Chorismate mutase is an enzyme of aromatic amino acid biosynthesis, and the target here is a bacterial form. Its binder-facing site is a mostly helical surface that mixes charged, small polar and hydrophobic side chains.

Target sequence: MKHPADCESIEDVREAIDALDREIIYLIGSRARYVEVAAHFKTGEESVRATARQRTMLETRRRWADENGLDPDVIESLYRTLLSYFIDREMQEWRET

The starting design is a 63-residue minibinder: SGMSREERIVYFRELAEDNAAFARRLRNRPGAAGSPFIQALIRQAIKNVRFFRSLLAEALAEQ

Predicted structure:
Amino acid sequence: MKHPADCESIEDVREAIDALDREIIYLIGSRARYVEVAAHFKTGEESVRATARQRTMLETRRRWADENGLDPDVIESLYRTLLSYFIDREMQEWRET
Amino acid sequence: SGMSREERIVYFRELAEDNAAFARRLRNRPGAAGSPFIQALIRQAIKNVRFFRSLLAEALAEQ
Repeated sequence: MKHPADCESIEDVREAIDALDREIIYLIGSRARYVEVAAHFKTGEESVRATARQRTMLETRRRWADENGLDPDVIESLYRTLLSYFIDREMQEWRET
Repeated sequence: SGMSREERIVYFRELAEDNAAFARRLRNRPGAAGSPFIQALIRQAIKNVRFFRSLLAEALAEQ
């Protein structure tokens, strides 16, 4: 993948963005597998703190957004939707078993 | 998952409230009323609220 400064055409830019998006989707899939594993370690006491831990997680993503020149509200919105997606997927699996 | 009915009720209620708080934060953002983009973020946050409220309703209906 060419660095932004090394791109010589729109085709170079498009190829780089495609590579980045492939990696982003791969990493989201990898994250999903860890989220599944995390469910196995949740006990009754861990479930009591789940929302607070999720809030803390969202706060760190906001900080990382700011550090990378991205709007923290936009990044938080993305991660909140990602959370909803993973929970919906978990609930569908529960109903099917 | 290993969460009990009572744990899911608390969990989904809190998630619905937390997403509602996020929607309010977006509404209070300067220029939100005149921004179709921010309005779209608000609509998505409201969809998340409704999603967790539906899960809450399911848990409350369990016997």

The binder's first helix runs past target Thr51 and Arg80, the loop after it reaches target Asp71 and Asp73, and its second helix lies against target Ser84, Ile87 and Met91. All structures and binding effects described here are computed, and only experiments could confirm them. Each design is built on and compared with the reference, the best design so far.

The binder bearing Phe52→Tyr is predicted to outperform the starting design. Both rings, projecting from the second helix, rest on target Ser84 and Ile87. Tyrosine adds a hydroxyl that may suit this partly polar patch, but no new bond appears and binder Asn48 loses its hydrogen bond to target Ser84, so the contacts leave the gain unexplained. This design becomes the reference.

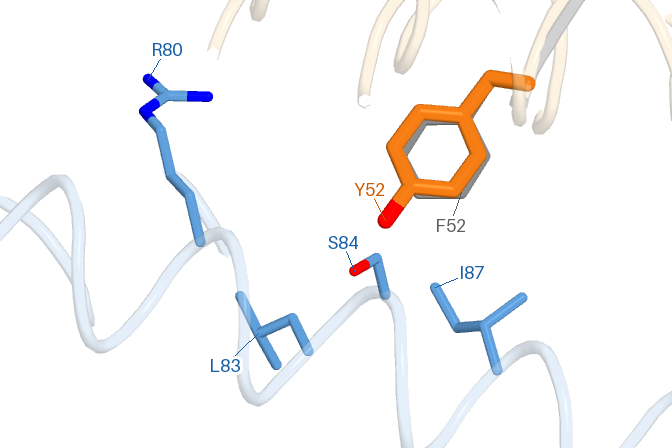
Phe52→Tyr, with the old side chain gray, the new one orange, and target Arg80, Leu83, Ser84 and Ile87 blue. Here and below, any dashes link polar atoms that lie close in one sampled model; the text goes by what most predictions agree on, which may be fewer bonds.

According to the model, Arg8→Lys, Phe22→Met and Leu26→Asp, all in the first helix, likely diminish binding greatly. Position 8 still grazes target Trp94, and methionine covers target Glu76, Ser77 and Arg80 as phenylalanine does. Asp26, however, trades packing against target Asp73 for a probable repulsion between negative charges. Binder Asp18 and Asn19 also let go of target Arg80. Any of the replacements could contribute, and none is kept.

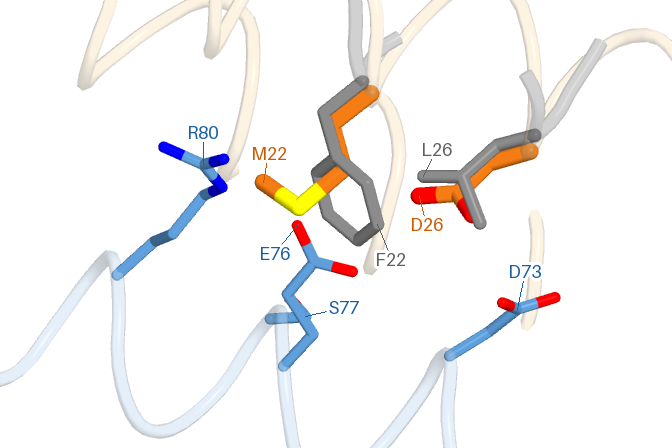
Phe22→Met and Leu26→Asp beside target Asp73, Glu76, Ser77 and Arg80.

With Gln44→Asn and Phe51→Leu in the second helix, the modelled complex is likely tighter than with the reference. Glutamine only brushes target Ser77 and Thr81, whereas the shorter asparagine hydrogen-bonds to Thr81. Leucine stays against target Ser84 and Asp88 but leaves Ile87. Binder Asn48 regains its bond to Ser84, and binder Tyr11 and Leu15 settle onto target Thr51. The smaller side chains may together seat the helices better, and both are carried forward.

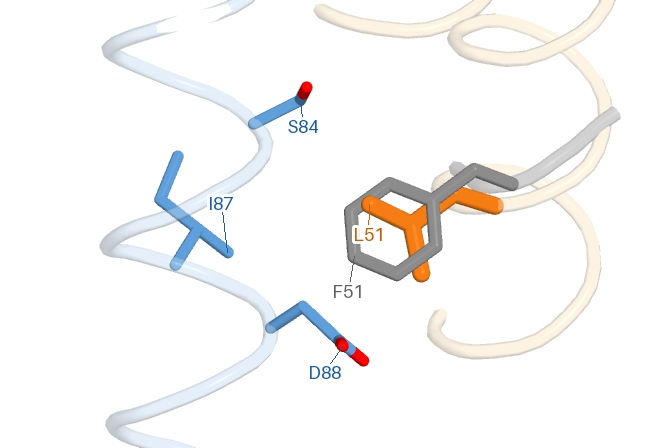
Phe51→Leu with target Ser84, Ile87 and Asp88.

The design bearing Asp18→Glu and Tyr52→Leu is predicted to fall far short of the reference. The longer Glu18 keeps the salt bridge to target Arg80 and also reaches target Arg55 and Thr51, but binder Asn19 loses its bond to Arg80. Leu52 gives up target Ser84 and scarcely meets Ile87. An added salt bridge apparently cannot offset such losses, and the pair is discarded.

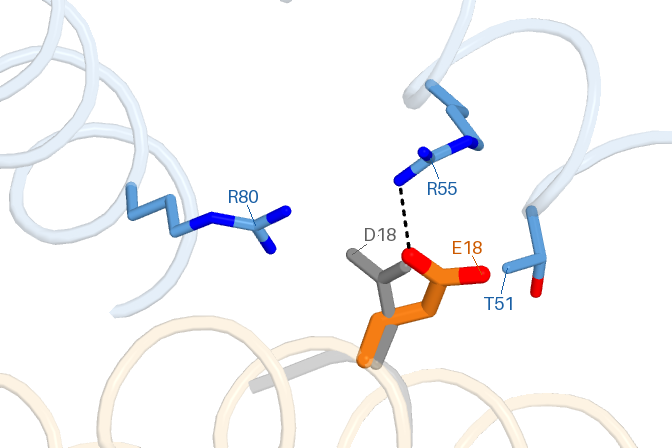
Asp18→Glu among target Thr51, Arg55 and Arg80.

The model suggests that Glu7→His, Arg8→Val and Asn19→Gln sharply weaken binding. Early in the first helix, histidine presses on target Gly44, which glutamate only skims, while valine loses the faint contact with target Trp94. Gln19 still bonds to target Arg80. Packing on target Thr51 and Asp88 is lost elsewhere, hinting at a shifted fit. The reference stands.

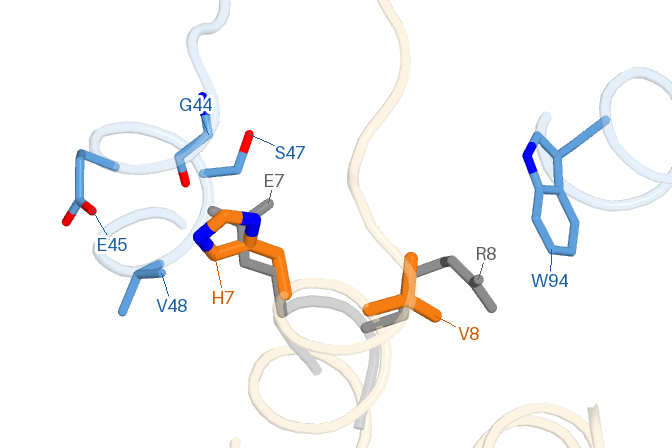
Glu7→His and Arg8→Val near target Gly44, Ser47 and Trp94.

The complex containing Phe12→Leu, Phe22→Tyr and Glu62→Asn is computed to be looser than with the reference. Leu12, in the first helix, retains target Met91, while Asn62, in the binder's tail, drops a marginal contact with target Trp94. Tyr22 bonds to the backbone of target Asp73 but leaves Ser77. Binder Tyr11 and Leu15 again lift off target Thr51, which may outweigh new contacts from binder Glu7 and Arg8. Nothing is retained.

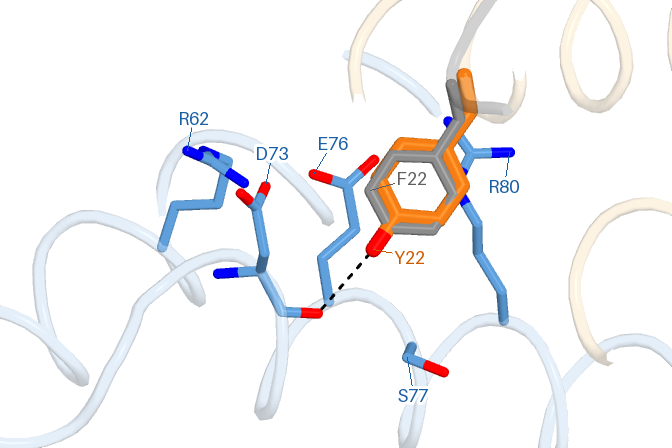
Phe22→Tyr with target Arg62, Asp73, Glu76, Ser77 and Arg80.

The binder bearing Tyr11→Ile and Asp18→His is expected to underperform the reference by a wide margin. Tyrosine spans target Ala50, Thr51 and Ile87 and hydrogen-bonds to Gln54, whereas isoleucine reaches only target Ser47. Histidine bonds to target Arg55 but lacks the negative charge to pair with Arg80, which binder Asn19 also releases. Both replacements plausibly hurt, and both are dropped.

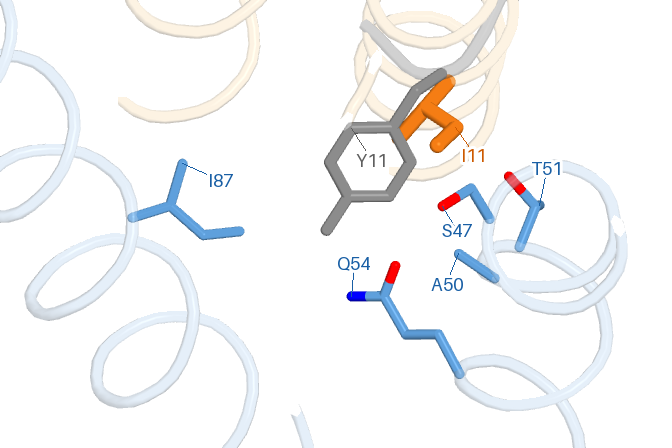
Tyr11→Ile with target Ser47, Ala50, Thr51, Gln54 and Ile87.

By the model's estimate, Leu26→Phe greatly diminishes binding. Either side chain lies against target Asp73, but with phenylalanine the distant binder residues Tyr11 and Leu15 lose target Thr51. The bulkier ring may tilt the first helix, although the local contact does not explain so large a cost. Leucine stays.

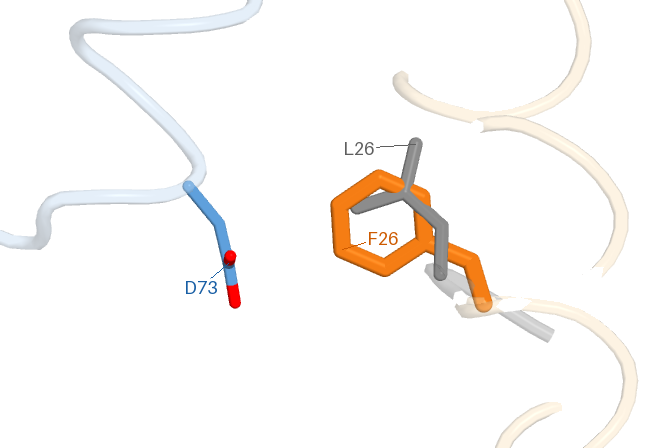
Leu26→Phe next to target Asp73.

With Glu14→Thr, the predicted complex is about as tight as with the reference. This first-helix position still touches target Thr51 but no longer hydrogen-bonds to it. The links from binder Tyr11 to target Gln54 and from binder Asp18 to target Arg80 also disappear, suggesting that some polar contacts add little net stability. The reference keeps glutamate.

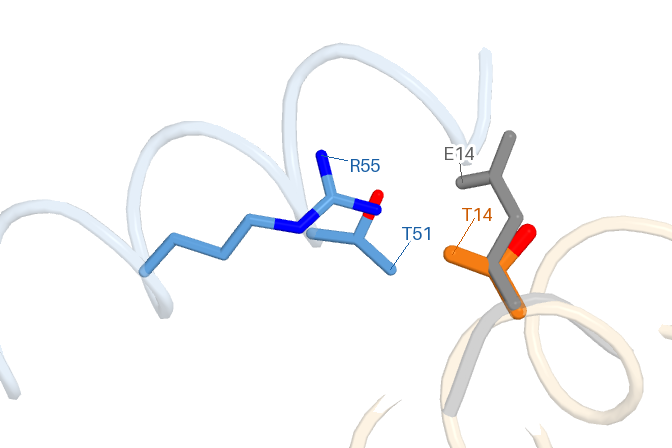
Glu14→Thr beside target Thr51 and Arg55.

The design bearing Arg29→Tyr is predicted to do far worse than the reference. From the loop, arginine forms salt bridges with target Asp71 and Asp73. Tyrosine leans on Asp73 and hydrogen-bonds to it, but a neutral ring cannot balance this acidic patch, the likely reason for the loss. Arginine remains.

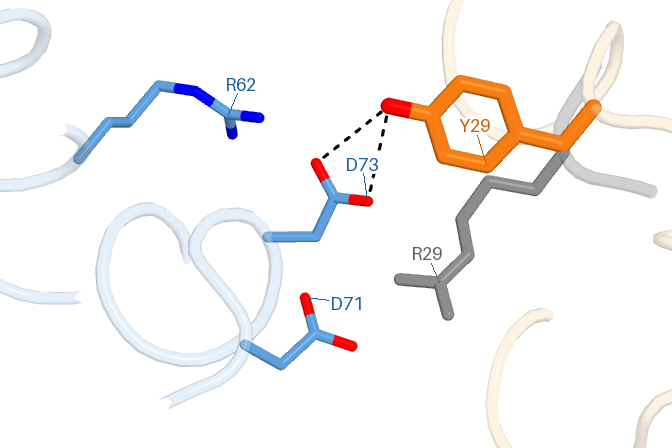
Arg29→Tyr with target Arg62, Asp71 and Asp73.

In the model, Leu15→Lys with Asn19→Phe likely impairs binding severely. In the reference, Leu15 rests on target Thr51 and Asn19 bonds to target Arg80. The altered binder cannot be placed reliably, so its contacts are unknown. A new charge and a large ring may fit poorly in the middle of the interface, and neither is adopted.

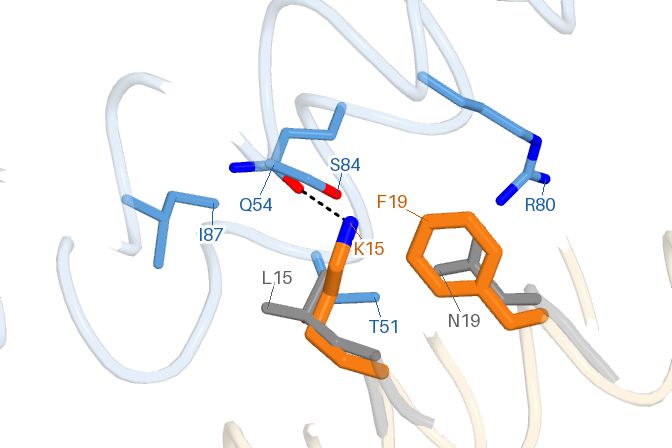
Leu15→Lys and Asn19→Phe with target Thr51, Gln54, Arg80, Ser84 and Ile87.

The complex formed with Asn28→Glu, Phe37→Leu and Ile38→Thr is expected to be tighter than with the reference. Position 28 in the first helix and position 38 in the second make no lasting target contact before or after, and Leu37 touches target Val74 more lightly than phenylalanine. Binder Arg29 now also packs against target Asp73, and binder Arg25 is no longer near the like-charged target Arg62. The benefit may therefore be indirect, and all three replacements enter the reference together.

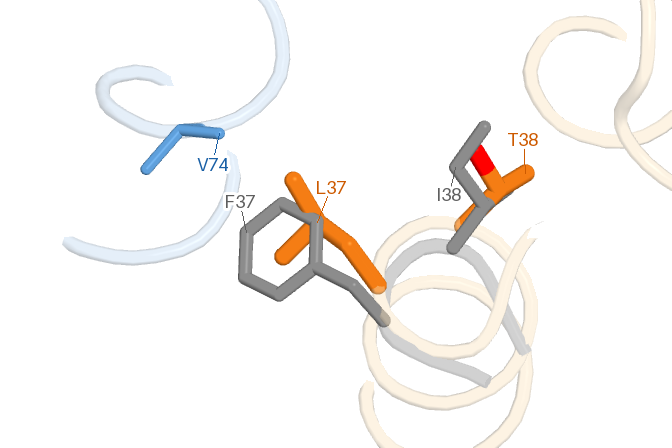
Phe37→Leu and Ile38→Thr with target Val74.

The binder bearing Leu37→Val is predicted to perform like the reference. Both aliphatic side chains only graze target Val74, so shortening this one probably sacrifices little. Leucine is retained.

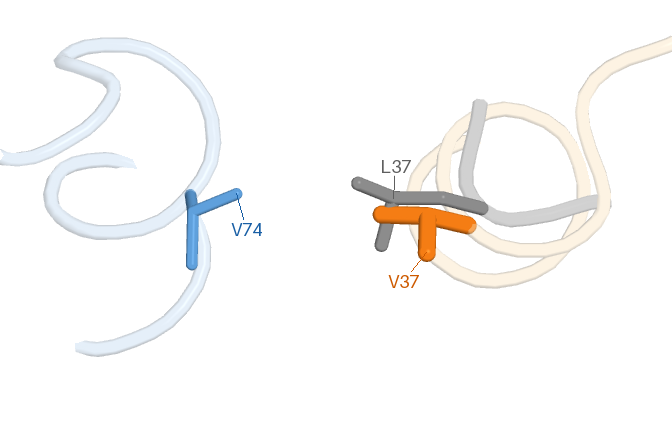
Leu37→Val beside target Val74.

From what the model says, Asn44→Asp likely has little effect on binding. Asparagine, which in this reference hydrogen-bonds to target Ser77 and Thr81, gives way to an acid that hardly engages either. These bonds seem dispensable, perhaps because water can replace them. The reference is unchanged.

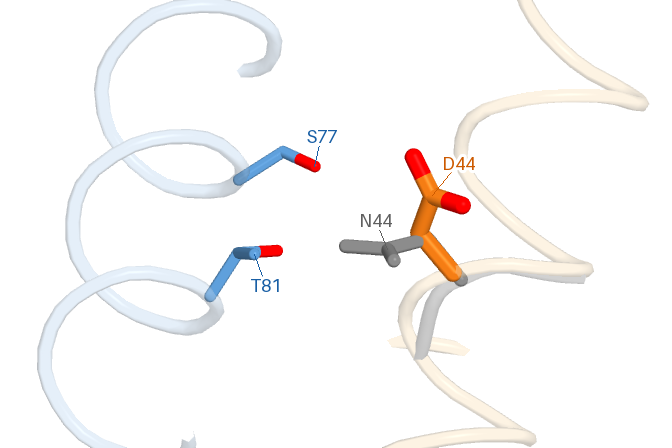
Asn44→Asp with target Ser77 and Thr81.

With Asn19→Leu, the computed complex is likely looser than with the reference. Leucine lies against target Arg80 but cannot accept its hydrogen bond, and second-helix contacts around target Ser77 and Ser84 rearrange. The arginine appears to prefer a polar partner here, and asparagine stays.

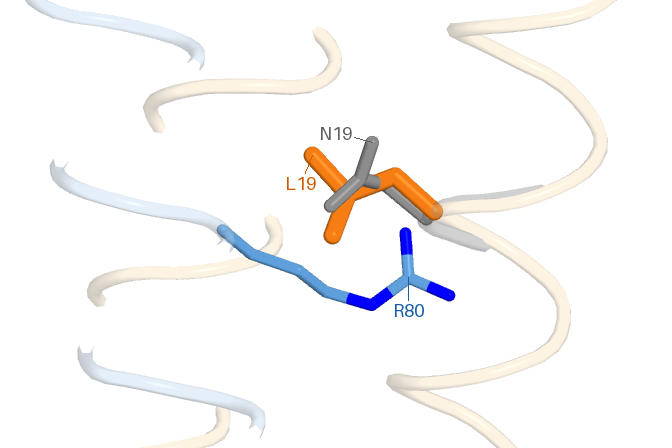
Asn19→Leu next to target Arg80.

The design bearing Met3→Phe, Tyr11→Ala and Arg29→Tyr is predicted to trail far behind the reference. Near the binder's N-terminus, phenylalanine loses methionine's contact with target Ser47. Alanine reduces tyrosine's broad footprint to a light touch on target Thr51, and Tyr29 again forfeits the loop's salt bridges. Arg29→Tyr is very costly alone, so the share of the others is uncertain. None is kept.

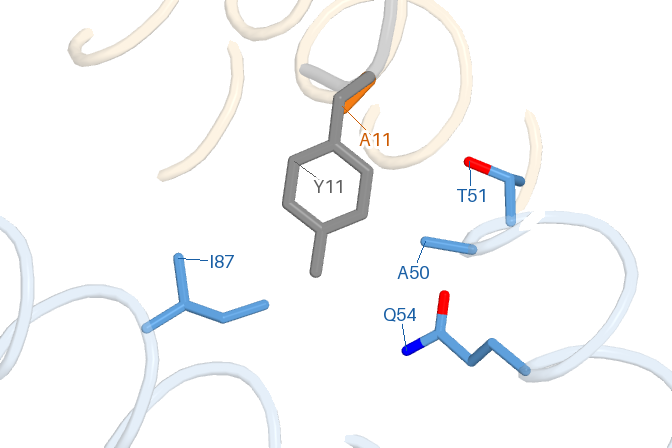
Tyr11→Ala with target Ala50, Thr51, Gln54 and Ile87.

The best design overall carries Asn28→Glu, Phe37→Leu, Ile38→Thr, Gln44→Asn, Phe51→Leu and Phe52→Tyr. It is predicted to bind far better than the starting design, with a confidently modelled interface.

Final sequence: SGMSREERIVYFRELAEDNAAFARRLRERPGAAGSPLTQALIRNAIKNVRLYRSLLAEALAEQ

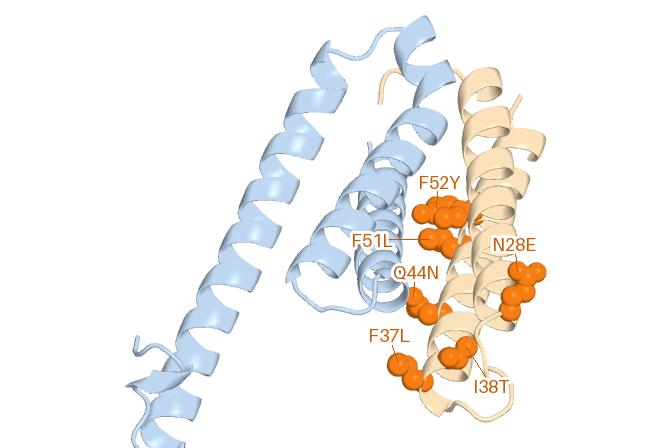
The whole final complex, with the target pale blue, the binder pale orange, and side chains that differ from the start as orange spheres.

Against this target, the predictions favor preserving the contact face of the binder's first helix and loop. Single replacements support a positive Arg29 facing target Asp71 and Asp73, a polar Asn19 bonding to target Arg80, and a moderately sized Leu26. Combined replacements suggest, less firmly, keeping binder Tyr11 and Leu15 against target Thr51, and binder Asp18 and Phe22 around target Arg80.

On the second helix, the predictions favor tyrosine at 52 over target Ser84 and Ile87, along with the pairing of binder Asn44 and Leu51. Binder positions 14, 37 and 44 tolerate the modest changes tried. They disfavor a neutral ring at 29, a hydrophobic residue at 19, an aromatic or probably an acidic residue at 26, and new contacts gained at the expense of the first helix's packing on target Thr51.